Antibody replacements against a Deinococcus DUF3060 domain-containing protein

Target, a DUF3060 domain-containing protein from Deinococcus (residues written without a prefix): MNLRTSRMAALLGTLLGGTFLSLGSAQVVTMTLPGMGQMMSGTDGQRTLTCNNDAVTLSGSNNQLTLKGSCTQVVVNGNKNVVKVATVGQIVVHGNQNTVSWSRSLKGTAPVVKQSGSGNKVGKQ

Starting antibody Fv (heavy chain H: and light chain L:, each numbered sequentially): VH: QVQLQESGPGLVKPSQTLSLTCSFSGFSLSDIDNGVGWIRQPSGKGLEWLAHINYKDEKYYNPSLKSRLTISKDTSKNQVSLKITSVTAADTAVYFCARISHVVPGFDSWGQGTLVTVSS VL: DIQMTQSTSSLSASVGDRVTITCRASQSVYKALNWYQQKPGKAVKLLIYWASMLHSGVPSRFSGSGSGTDYTLTISSLQQEDFATYFCQQIQDYPWTFGQGTKLEIK

Here is the predicted structure of the unmutated complex.
């Protein structure tokens, strides 16, 4: 049972000016840094987070991330990640075979999209 | 092209206020992606993060120096300033400014640095 | 504060060698770790962010790995231009802190 990683991440984030939320199997860590938004790092992880009008960065492989609320920016670094986001202003994807789907744009009819790598799919759901 | 350049006084006497300016081009602090930070490197020592400021004018300071630091920006001039009050010889260092980004969480473009010496 | 330790202050190697540089954090940093290259007279360059992500324009011979407290930067085939000082940095928590640096000297 890999509860130590989840417990340590939550305790460290809360006490030291960052907020850590770790769920699921080992190696999935989330944190909040002032001025940098929320960050998720993991492999084979699954999370639901609320953006709170800030950025969210996902780094890793084979993760599934659901983002509620309004995100100013969503950044995906890595491979084979699947991200669903409710409302977003900008989407940035670095890596391969990532899928990002969005429902509403924060401004205008569509978010700004920047991509690098191959096999990535970014579109409205 | 992103470019940053530091300017400062070169020599400052103990107890005075050190004022530094970062002038940059190729990006704007009106853009959601951007912030600017200050890092210093004392002679023979490692790098020390001092402060940064983002597009929303949110300011973050190294707690060990917070009472002596003031960071500010002028978005229309593409400038960020840092003041350090009550300097001592321990503040002698090369001072760098660098861009911070939400996309790449780190200092992804740096100036070449400016040496500031605190001496009587 | 989270202390970052690079136990090797200087390292000598030849062109073509595989080189590893290590960085240890005083507590877990959860891959919130960057690597930088510093050369005299030149701007510092970001090489690796999030422990293993290669920054745009950085040659593929550079790679990063690690988790928890232990991280490495690897240069798979050292080139003449890789002669520099390398720093790790954690962004897990404020204050953001750097390692002391590892100077890579080419024989």
């Amino acid at each position: 049972m890999n509860l130590r990683t989840s417990r340590m991440a939550a305790l460290l984030g809360t006490l030291l000016g960052g907020t850590f939320l770790s769920l699921g199997s080992a190696q999935v860590v989330t944190m909040t840094l002032p001025g940098m938004g929320q960050m998720m790092s993991g492999t084979d992880g699954q999370r639901t987070l609320t953006c709170n009008n800030d950025a969210v960065t996902l780094s890793g492989s084979n993760n599934q991330l659901t983002l509620k609320g309004s995100c100013t920016q969503v950044v995906v670094n890595g491979n084979k990640n699947v991200v669903k986001v409710a409302t977003v202003g900008q989407i940035v994807v670095h890596g391969n075979q990532n899928t990002v789907s969005w429902s509403r744009s924060l401004k205008g009819t569509a978010p700004v999209v920047k991509q690098s790598g191959s096999g990535n799919k970014v579109g409205k759901q | 092209q992103v470019q940053l350049q530091e300017s400062g006084p070169g020599l400052v006497k103990p107890s005075q206020t050190l004022s530094l300016t970062c002038s940059f081009s190729g990006f704007s602090l009106s853009d959601i992606d951007n912030g600017v930070g200050w890092i210093r490197q004392p002679s023979g020592k490692g790098l020390e993060w001092l402060a940064h400021i983002n597009y929303k004018d949110e300011k973050y300071y190294n707690p060990s120096l917070k009472s002596r630091l003031t960071i500010s920006k002028d978005t229309s001039k593409n400038q960020v300033s840092l003041k350090i009050t009550s300097v001592t010889a321990a503040d002698t260092a090369v001072y760098f400014c660098a861009r911070i980004s939400h996309v790449v969480p780190g200092f992804d473009s740096w100036g070449q640095g400016t040496l500031v010496t605190v001496s009587s | 504060d989270i202390q970052m330790t690079q136990s090797t202050s200087s390292l000598s190697a030849s062109v073509g060698d595989r080189v590893t540089i290590t960085c240890r954090a005083s507590q877990s940093v959860y891959k919130a770790l960057n690597w930088y290259q510093q050369k005299p007279g030149k701007a510092v360059k970001l090489l690796i962010y999030w422990a293993s992500m290669l920054h745009s324009g950085v040659p593929s011979r550079f790679s990063g790995s690690g988790s928890g407290t232990d991280y490495t930067l690897t240069i798979s085939s050292l080139q003449q231009e890789d002669f520099a000082t390398y720093f790790c940095q954690q962004i897990q928590d404020y204050p953001w802190t750097f390692g002391q640096g590892t100077k890579l000297e080419i024989k």

All structures and binding effects here are computed estimates that only experiments could confirm.

Problem: Is binding predicted to be lost with H:N54→Q and L:Y49→N?

Solution: Yes, predicted binding declines, so the starting design remains the baseline. H:N54 in CDR-H2 only grazes G35, while the framework residue L:Y49 rests against N77. Losing that aromatic surface may matter, but the mutant has no reliable pose, and the two effects cannot be separated.

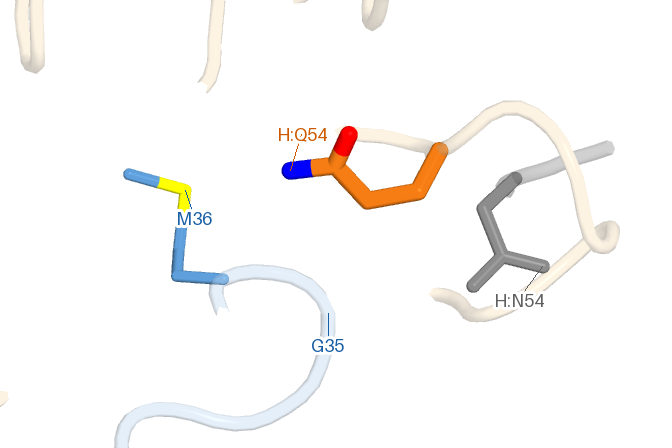
H:N54→Q beside target G35 and M36, with the old side chain gray, the new one orange and target residues blue. Each close-up shows one of several predicted models, with close polar atoms joined by dashes; the discussion ignores those that don't recur across predictions.

Problem: Is predicted binding lower or higher after L:Y49→L and L:Y94→K?

Solution: Much lower, and the baseline stays. L:Y49 meets N77, and L:Y94 in CDR-L3 lies against P34 and hydrogen-bonds to its backbone. The mutant cannot be placed with confidence. Removing two rings and bringing a charge near a nonpolar proline are plausible costs.

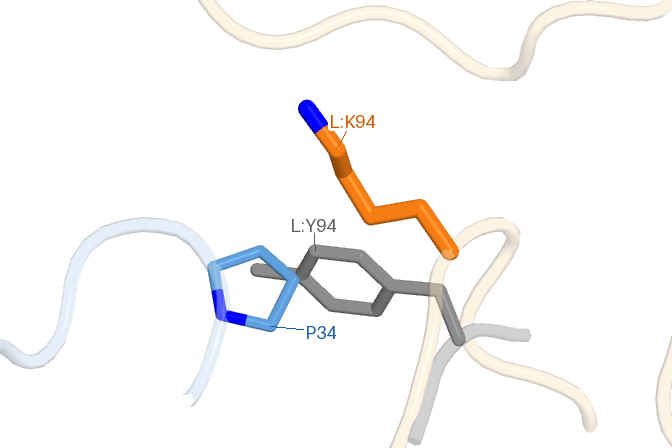
L:Y94→K beside target P34.

Problem: Would L:Y94→T be a predicted gain or loss for binding?

Solution: Neither one, so the baseline keeps tyrosine. Threonine still touches P34 but drops the backbone hydrogen bond. The contacts of L:A32 with M31 and L:Y49 with N77 also disappear. This suggests that the hydrogen bond is dispensable while P34 stays covered.

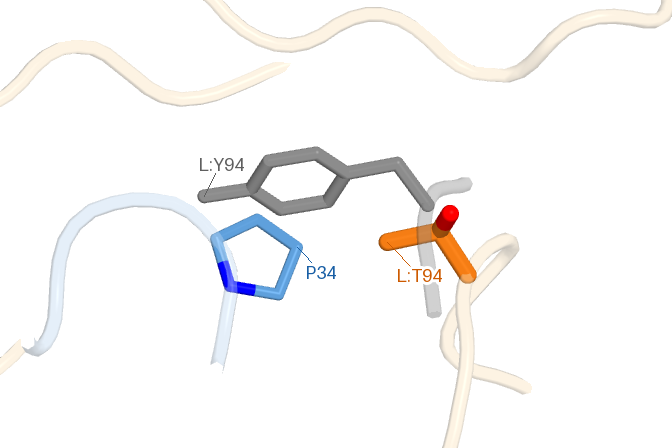
L:Y94→T beside target P34.

Problem: Does H:H102→M make this binder stickier in the model?

Solution: Yes, it is predicted to be stickier and becomes the baseline. In CDR-H3, histidine hydrogen-bonds to the G35 backbone and leans on M36, whereas methionine keeps the M36 contact without that bond. Elsewhere, L:Y94 gains L33, and H:D33 moves its hydrogen bond from Q73 to Q90. A flexible, nonpolar side chain probably suits the target's methionine better than a polar ring does.

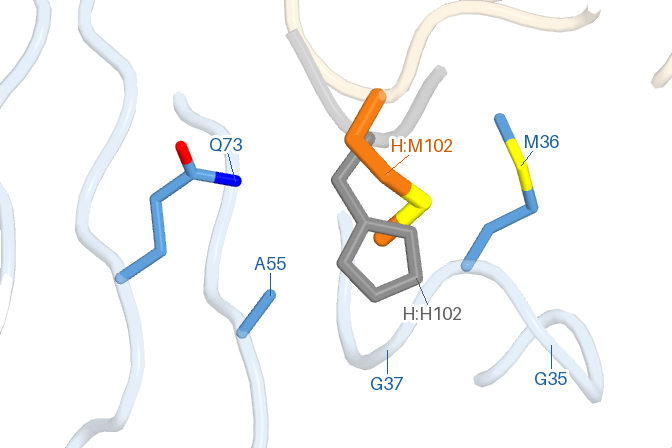
H:H102→M among target G35, M36, G37, A55 and Q73.

Problem: Could you help me understand the effect of H:I32→D and L:Q92→L on recognition of the target?

Solution: Predicted recognition suffers greatly, and neither replacement is kept. H:I32 in CDR-H1 sits against Q73 and Q90, while L:Q92 in CDR-L3 skims target M1, L3 and M31. Aspartate puts a charge where a nonpolar side chain fits, which may be costly, but without a dependable pose the cause is uncertain.

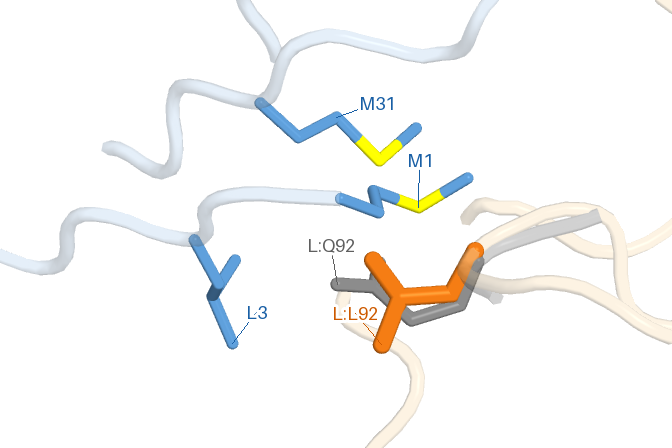
L:Q92→L near target M1, L3 and M31, with the mutant laid onto the earlier design's pose.

Problem: What are H:Y60→A and L:Y30→L likely to do to binding?

Solution: They are predicted to diminish it, so the baseline stands. H:Y60 in CDR-H2 covers P34 and G35 and hydrogen-bonds to the G35 backbone, but alanine hardly reaches P34. In CDR-L1, L:L30 keeps V29 and loses target L3. L:Q92 gains M31, while H:I32 loses Q73 and H:V103 its backbone hydrogen bond to N77. Uncovering the target's loop is a plausible cause, though not an isolated one.

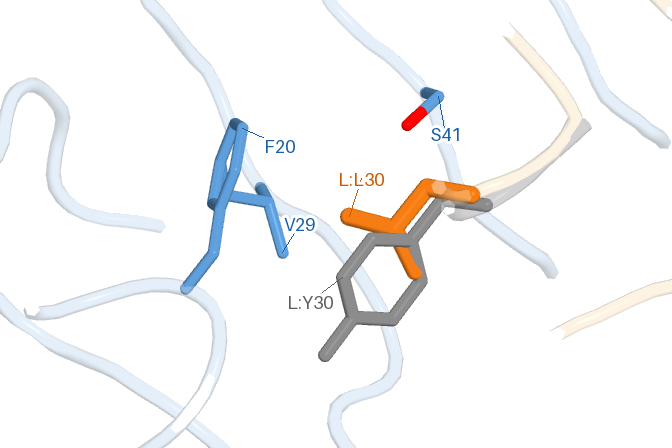
L:Y30→L near target F20, V29 and S41, with the old binder laid onto the new pose.

Problem: Is binding expected to be lost with L:Y30→K and L:W50→Y?

Solution: Yes, predicted binding declines sharply, and both are dropped. L:Y30 touches target L3 and V29. L:W50 in CDR-L2 spans M31, M39, S41 and S59 and hydrogen-bonds to S59. No trustworthy pose emerges, but a charge and a smaller ring may be a poor match for this largely nonpolar patch.

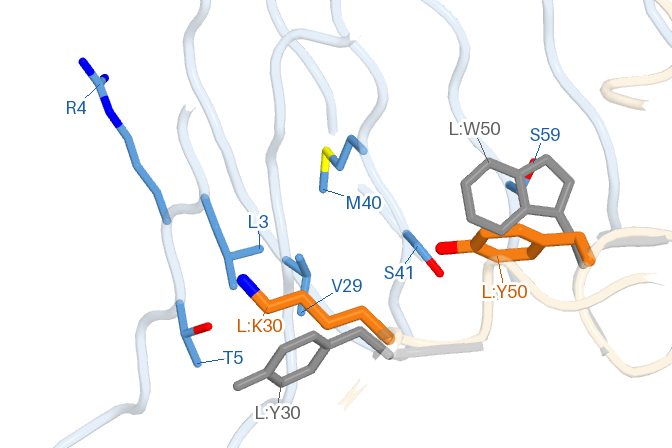
L:W50→Y and L:Y30→K near target L3, R4, T5, V29, M40, S41 and S59, with the mutant laid onto the earlier design's pose.

Problem: Is modelled binding lower or higher after H:D33→S and L:Y30→F?

Solution: Neither; it is essentially the same, and the baseline is unchanged. H:D33 in CDR-H1 forms a salt bridge with K114 and a hydrogen bond to Q90. Serine gives up the bridge but bonds to both Q73 and Q90, which may compensate. Phenylalanine keeps V29 without target L3, and L:W50 loses its hydrogen bond to S59.

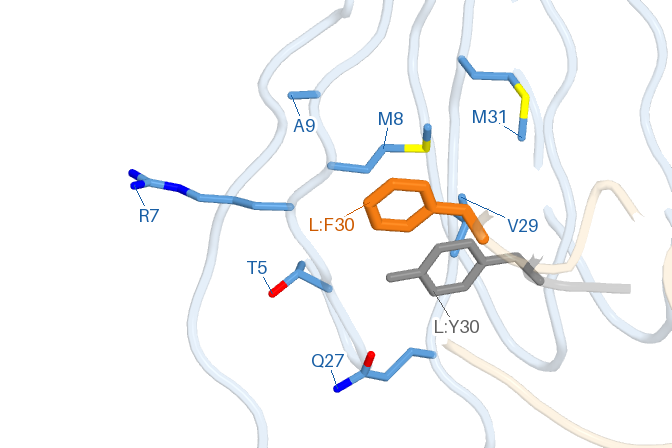
L:Y30→F with target T5, R7, M8, A9, Q27, V29 and M31.

Problem: Would H:D33→T be a gain or a loss for binding?

Solution: A predicted loss, so aspartate stays. Threonine cannot form the K114 salt bridge, but neither can serine, which is tolerated alongside L:Y30→F. Its branched shape may fit less well beside Q90, although the pose is too uncertain to show this.

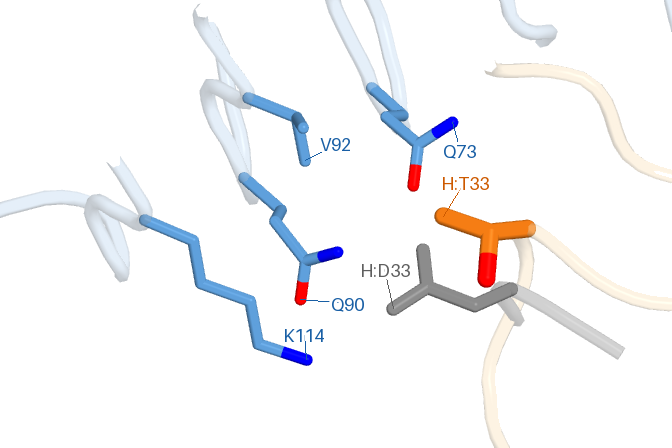
H:D33→T near target Q73, Q90, V92 and K114.

Problem: Do L:W50→S and L:Q92→W make this binder stickier to the target?

Solution: No, it is predicted to be less sticky and is set aside. Serine only brushes M39 and S59, where tryptophan covers a broad patch. The new L:W92 reaches V29 and M31, but H:V103 loses V75, L:M53 loses N77 and L:W96 loses target L33. The added ring apparently cannot make up for the contacts given away.

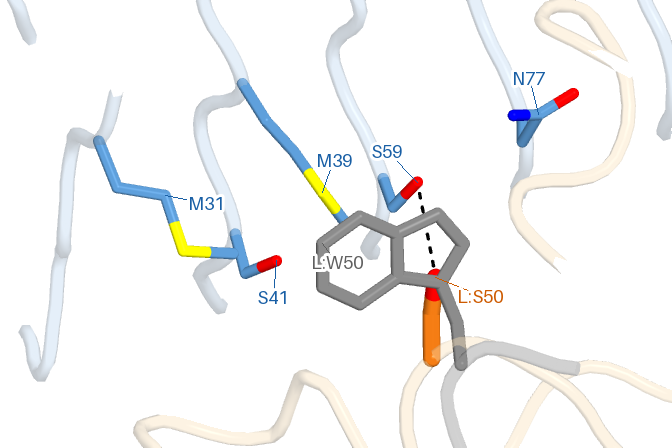
L:W50→S with target M31, M39, S41, S59 and N77.

Problem: Could you explain how H:I32→L and L:Q92→K affect recognition of the target?

Solution: Predicted recognition improves, and both enter the baseline. Leucine keeps the Q73 contact but lets go of Q90. Lysine settles against M31, which glutamine only skims, possibly using the hydrocarbon part of its long side chain. Either replacement could account for the gain.

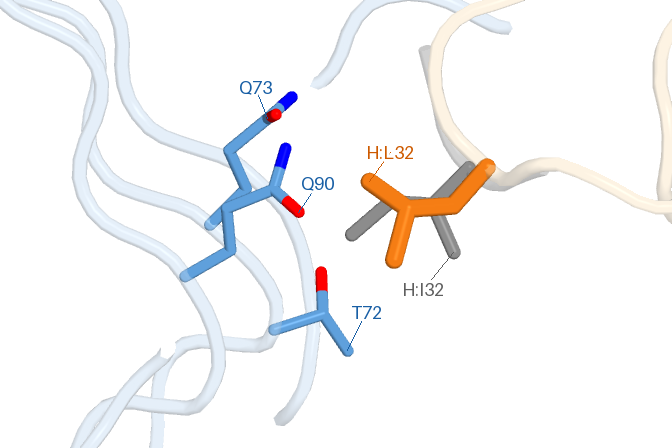
H:I32→L beside target T72, Q73 and Q90.

Problem: What are L:I91→E and L:W96→Q likely to do to binding?

Solution: They are expected to diminish it greatly, and the baseline holds. Both CDR-L3 residues face target L33, with L:W96 pressed against it and L:I91 just in reach. The mutant has no reliable pose. Charged and polar groups are probably poor partners for this leucine.

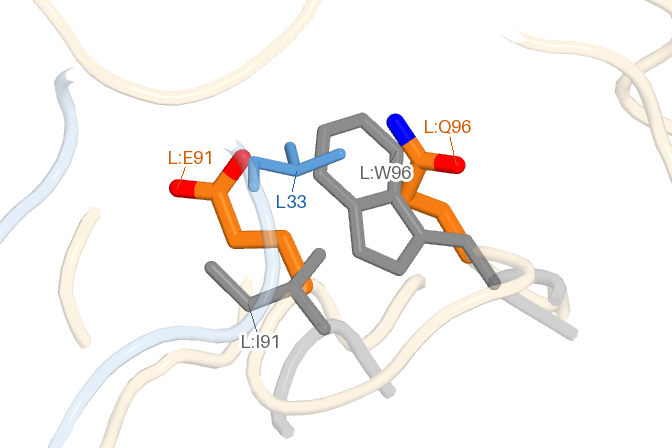
L:W96→Q and L:I91→E beside target L33.

Problem: Is binding predicted to be lost with H:N54→L and L:H55→Q?

Solution: No, predicted binding is gained, and this mutant becomes the baseline. Where asparagine grazes G35, leucine lies against both G35 and M36, although H:I100 loses M36 and H:M102 loses G35. Neither L:H55 nor L:Q55 in CDR-L2 makes steady contact with the target. Better nonpolar coverage by leucine is the simplest reading, but an indirect contribution from glutamine remains possible.

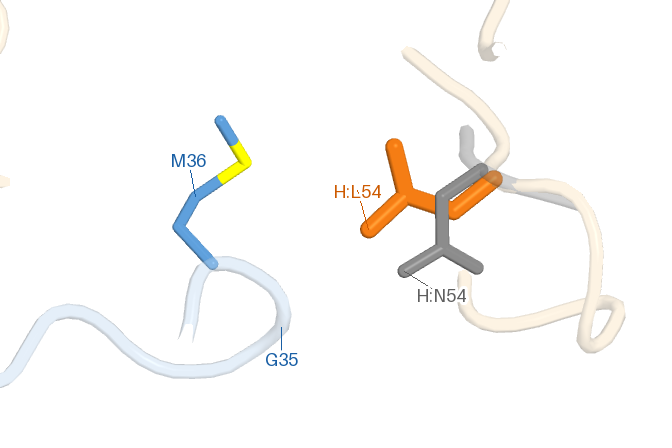
H:N54→L beside target G35 and M36.

Problem: Is computed binding lower or higher after H:D33→Q and L:K92→F?

Solution: Much lower, so neither is carried forward. Glutamine loses the Q90 hydrogen bond and the K114 salt bridge, and H:D31 pairs with K114 instead. Phenylalanine rests on M31, which lysine only brushes in this baseline, while L:Y30 loses M31. H:L32 also loses Q73, and H:P105 shifts from M36 to M39. The damage may come from either site or from both.

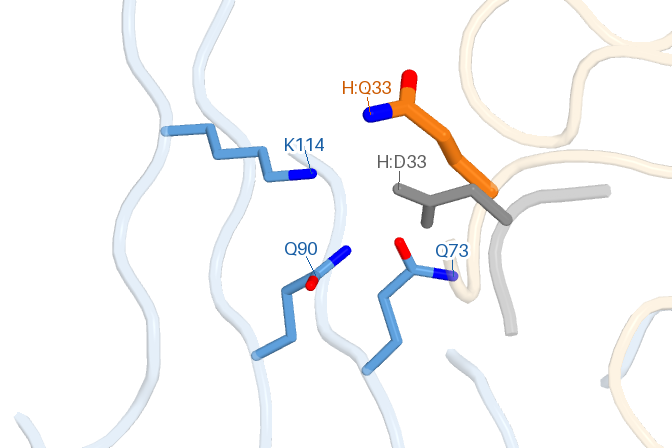
H:D33→Q near target Q73, Q90 and K114.

Problem: Would H:D33→S with H:M102→R be a gain or a loss for binding?

Solution: A large predicted loss, and the baseline stays. Serine bonds to Q73 in place of Q90 and K114. Arginine touches M36 and A55 and hydrogen-bonds to Q73 and the M36 backbone. Some neighbours gain contacts, but H:V103 loses V92, H:P105 loses M36 and L:Y30 loses M31. Since an earlier mutant tolerates this serine, suspicion falls on arginine, whose new bonds may not repay the cost of burying its charge.

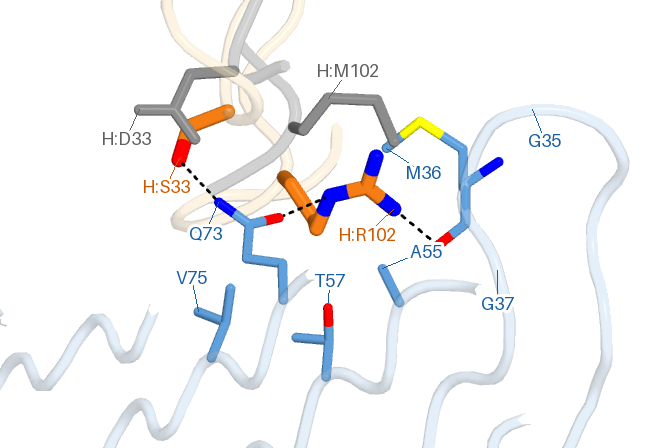
H:M102→R and H:D33→S with target G35, M36, G37, A55, T57, Q73 and V75.

Problem: Do H:P105→Y and L:K92→F make this binder stickier to the target?

Solution: No, it is predicted to be far less sticky and is not kept. In CDR-H3, tyrosine retains proline's M36 contact and adds T57 and a hydrogen bond to the M36 backbone. Phenylalanine reaches target M1, L3 and M31. H:M102 gains a backbone hydrogen bond to Q73, but H:V103 loses V75 and L:Y30 loses M31. The rings may displace their neighbours. Both mutants carrying L:F92 fare badly, so tyrosine cannot be singled out.

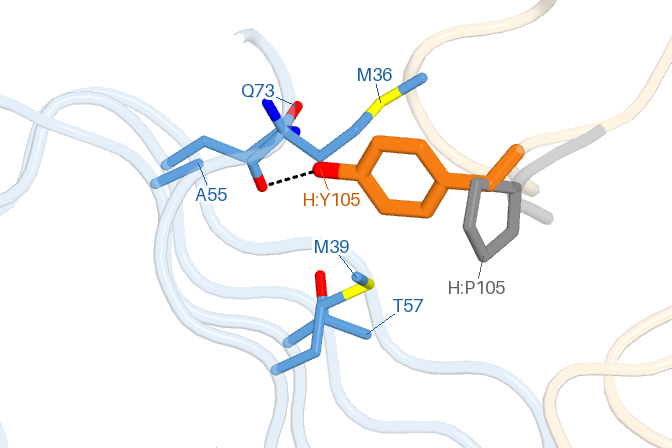
H:P105→Y among target M36, M39, A55, T57 and Q73.

Problem: Could you help me see what H:P105→I does to recognition of the target?

Solution: Predicted recognition improves, and the replacement joins the baseline. Isoleucine keeps proline's contact with M36 and extends to M39 and T57, while L:K92 settles back onto M31. A medium-sized nonpolar side chain seems to fill this space without costing other contacts.

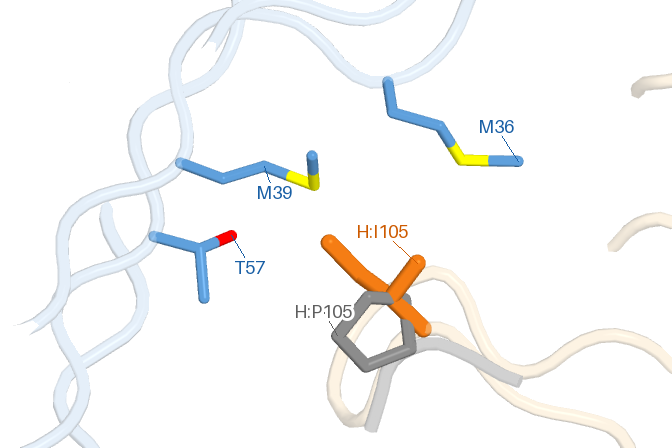
H:P105→I beside target M36, M39 and T57.

The best design overall carries H:I32→L, H:N54→L, H:H102→M, H:P105→I, L:H55→Q and L:Q92→K. It is predicted to bind far better than the starting design, with a confidently modelled interface.

Its sequence: VH: QVQLQESGPGLVKPSQTLSLTCSFSGFSLSDLDNGVGWIRQPSGKGLEWLAHILYKDEKYYNPSLKSRLTISKDTSKNQVSLKITSVTAADTAVYFCARISMVVIGFDSWGQGTLVTVSS VL: DIQMTQSTSSLSASVGDRVTITCRASQSVYKALNWYQQKPGKAVKLLIYWASMLQSGVPSRFSGSGSGTDYTLTISSLQQEDFATYFCQQIKDYPWTFGQGTKLEIK

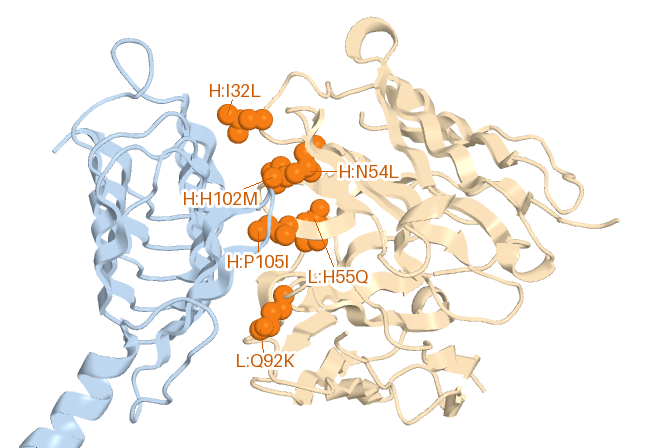
The whole final complex, with the target pale blue, the binder pale orange and side chains that differ from the start as orange spheres.

The predictions favor nonpolar coverage of target M31, L33, M36 and M39 and of the P34–G35 loop. The clearest evidence is for methionine at H:102 and isoleucine at H:105, each tested alone. Leucines at H:32 and H:54, lysine at L:92 and glutamine at L:55 are supported only as members of pairs.

They also favor keeping broad aromatic side chains: L:W50 over M31 and M39, L:W96 on target L33, H:Y60 on the loop, L:Y49 at N77 and a ring at L:30 beside V29, though this evidence also comes from paired replacements. H:V103 covers V75 and V92, and L:94 can meet P34 with tyrosine or threonine. At the polar edge, H:D33 suits Q90 and K114, with serine tolerated in one pairing.

The predictions argue against threonine at H:33, and against combinations that shrink the main aromatic contacts, put phenylalanine at L:92, or bring charge to H:32, H:102, L:30, L:91 or L:94. They favor a close nonpolar fit over extra hydrogen bonds gained at the expense of neighbouring contacts.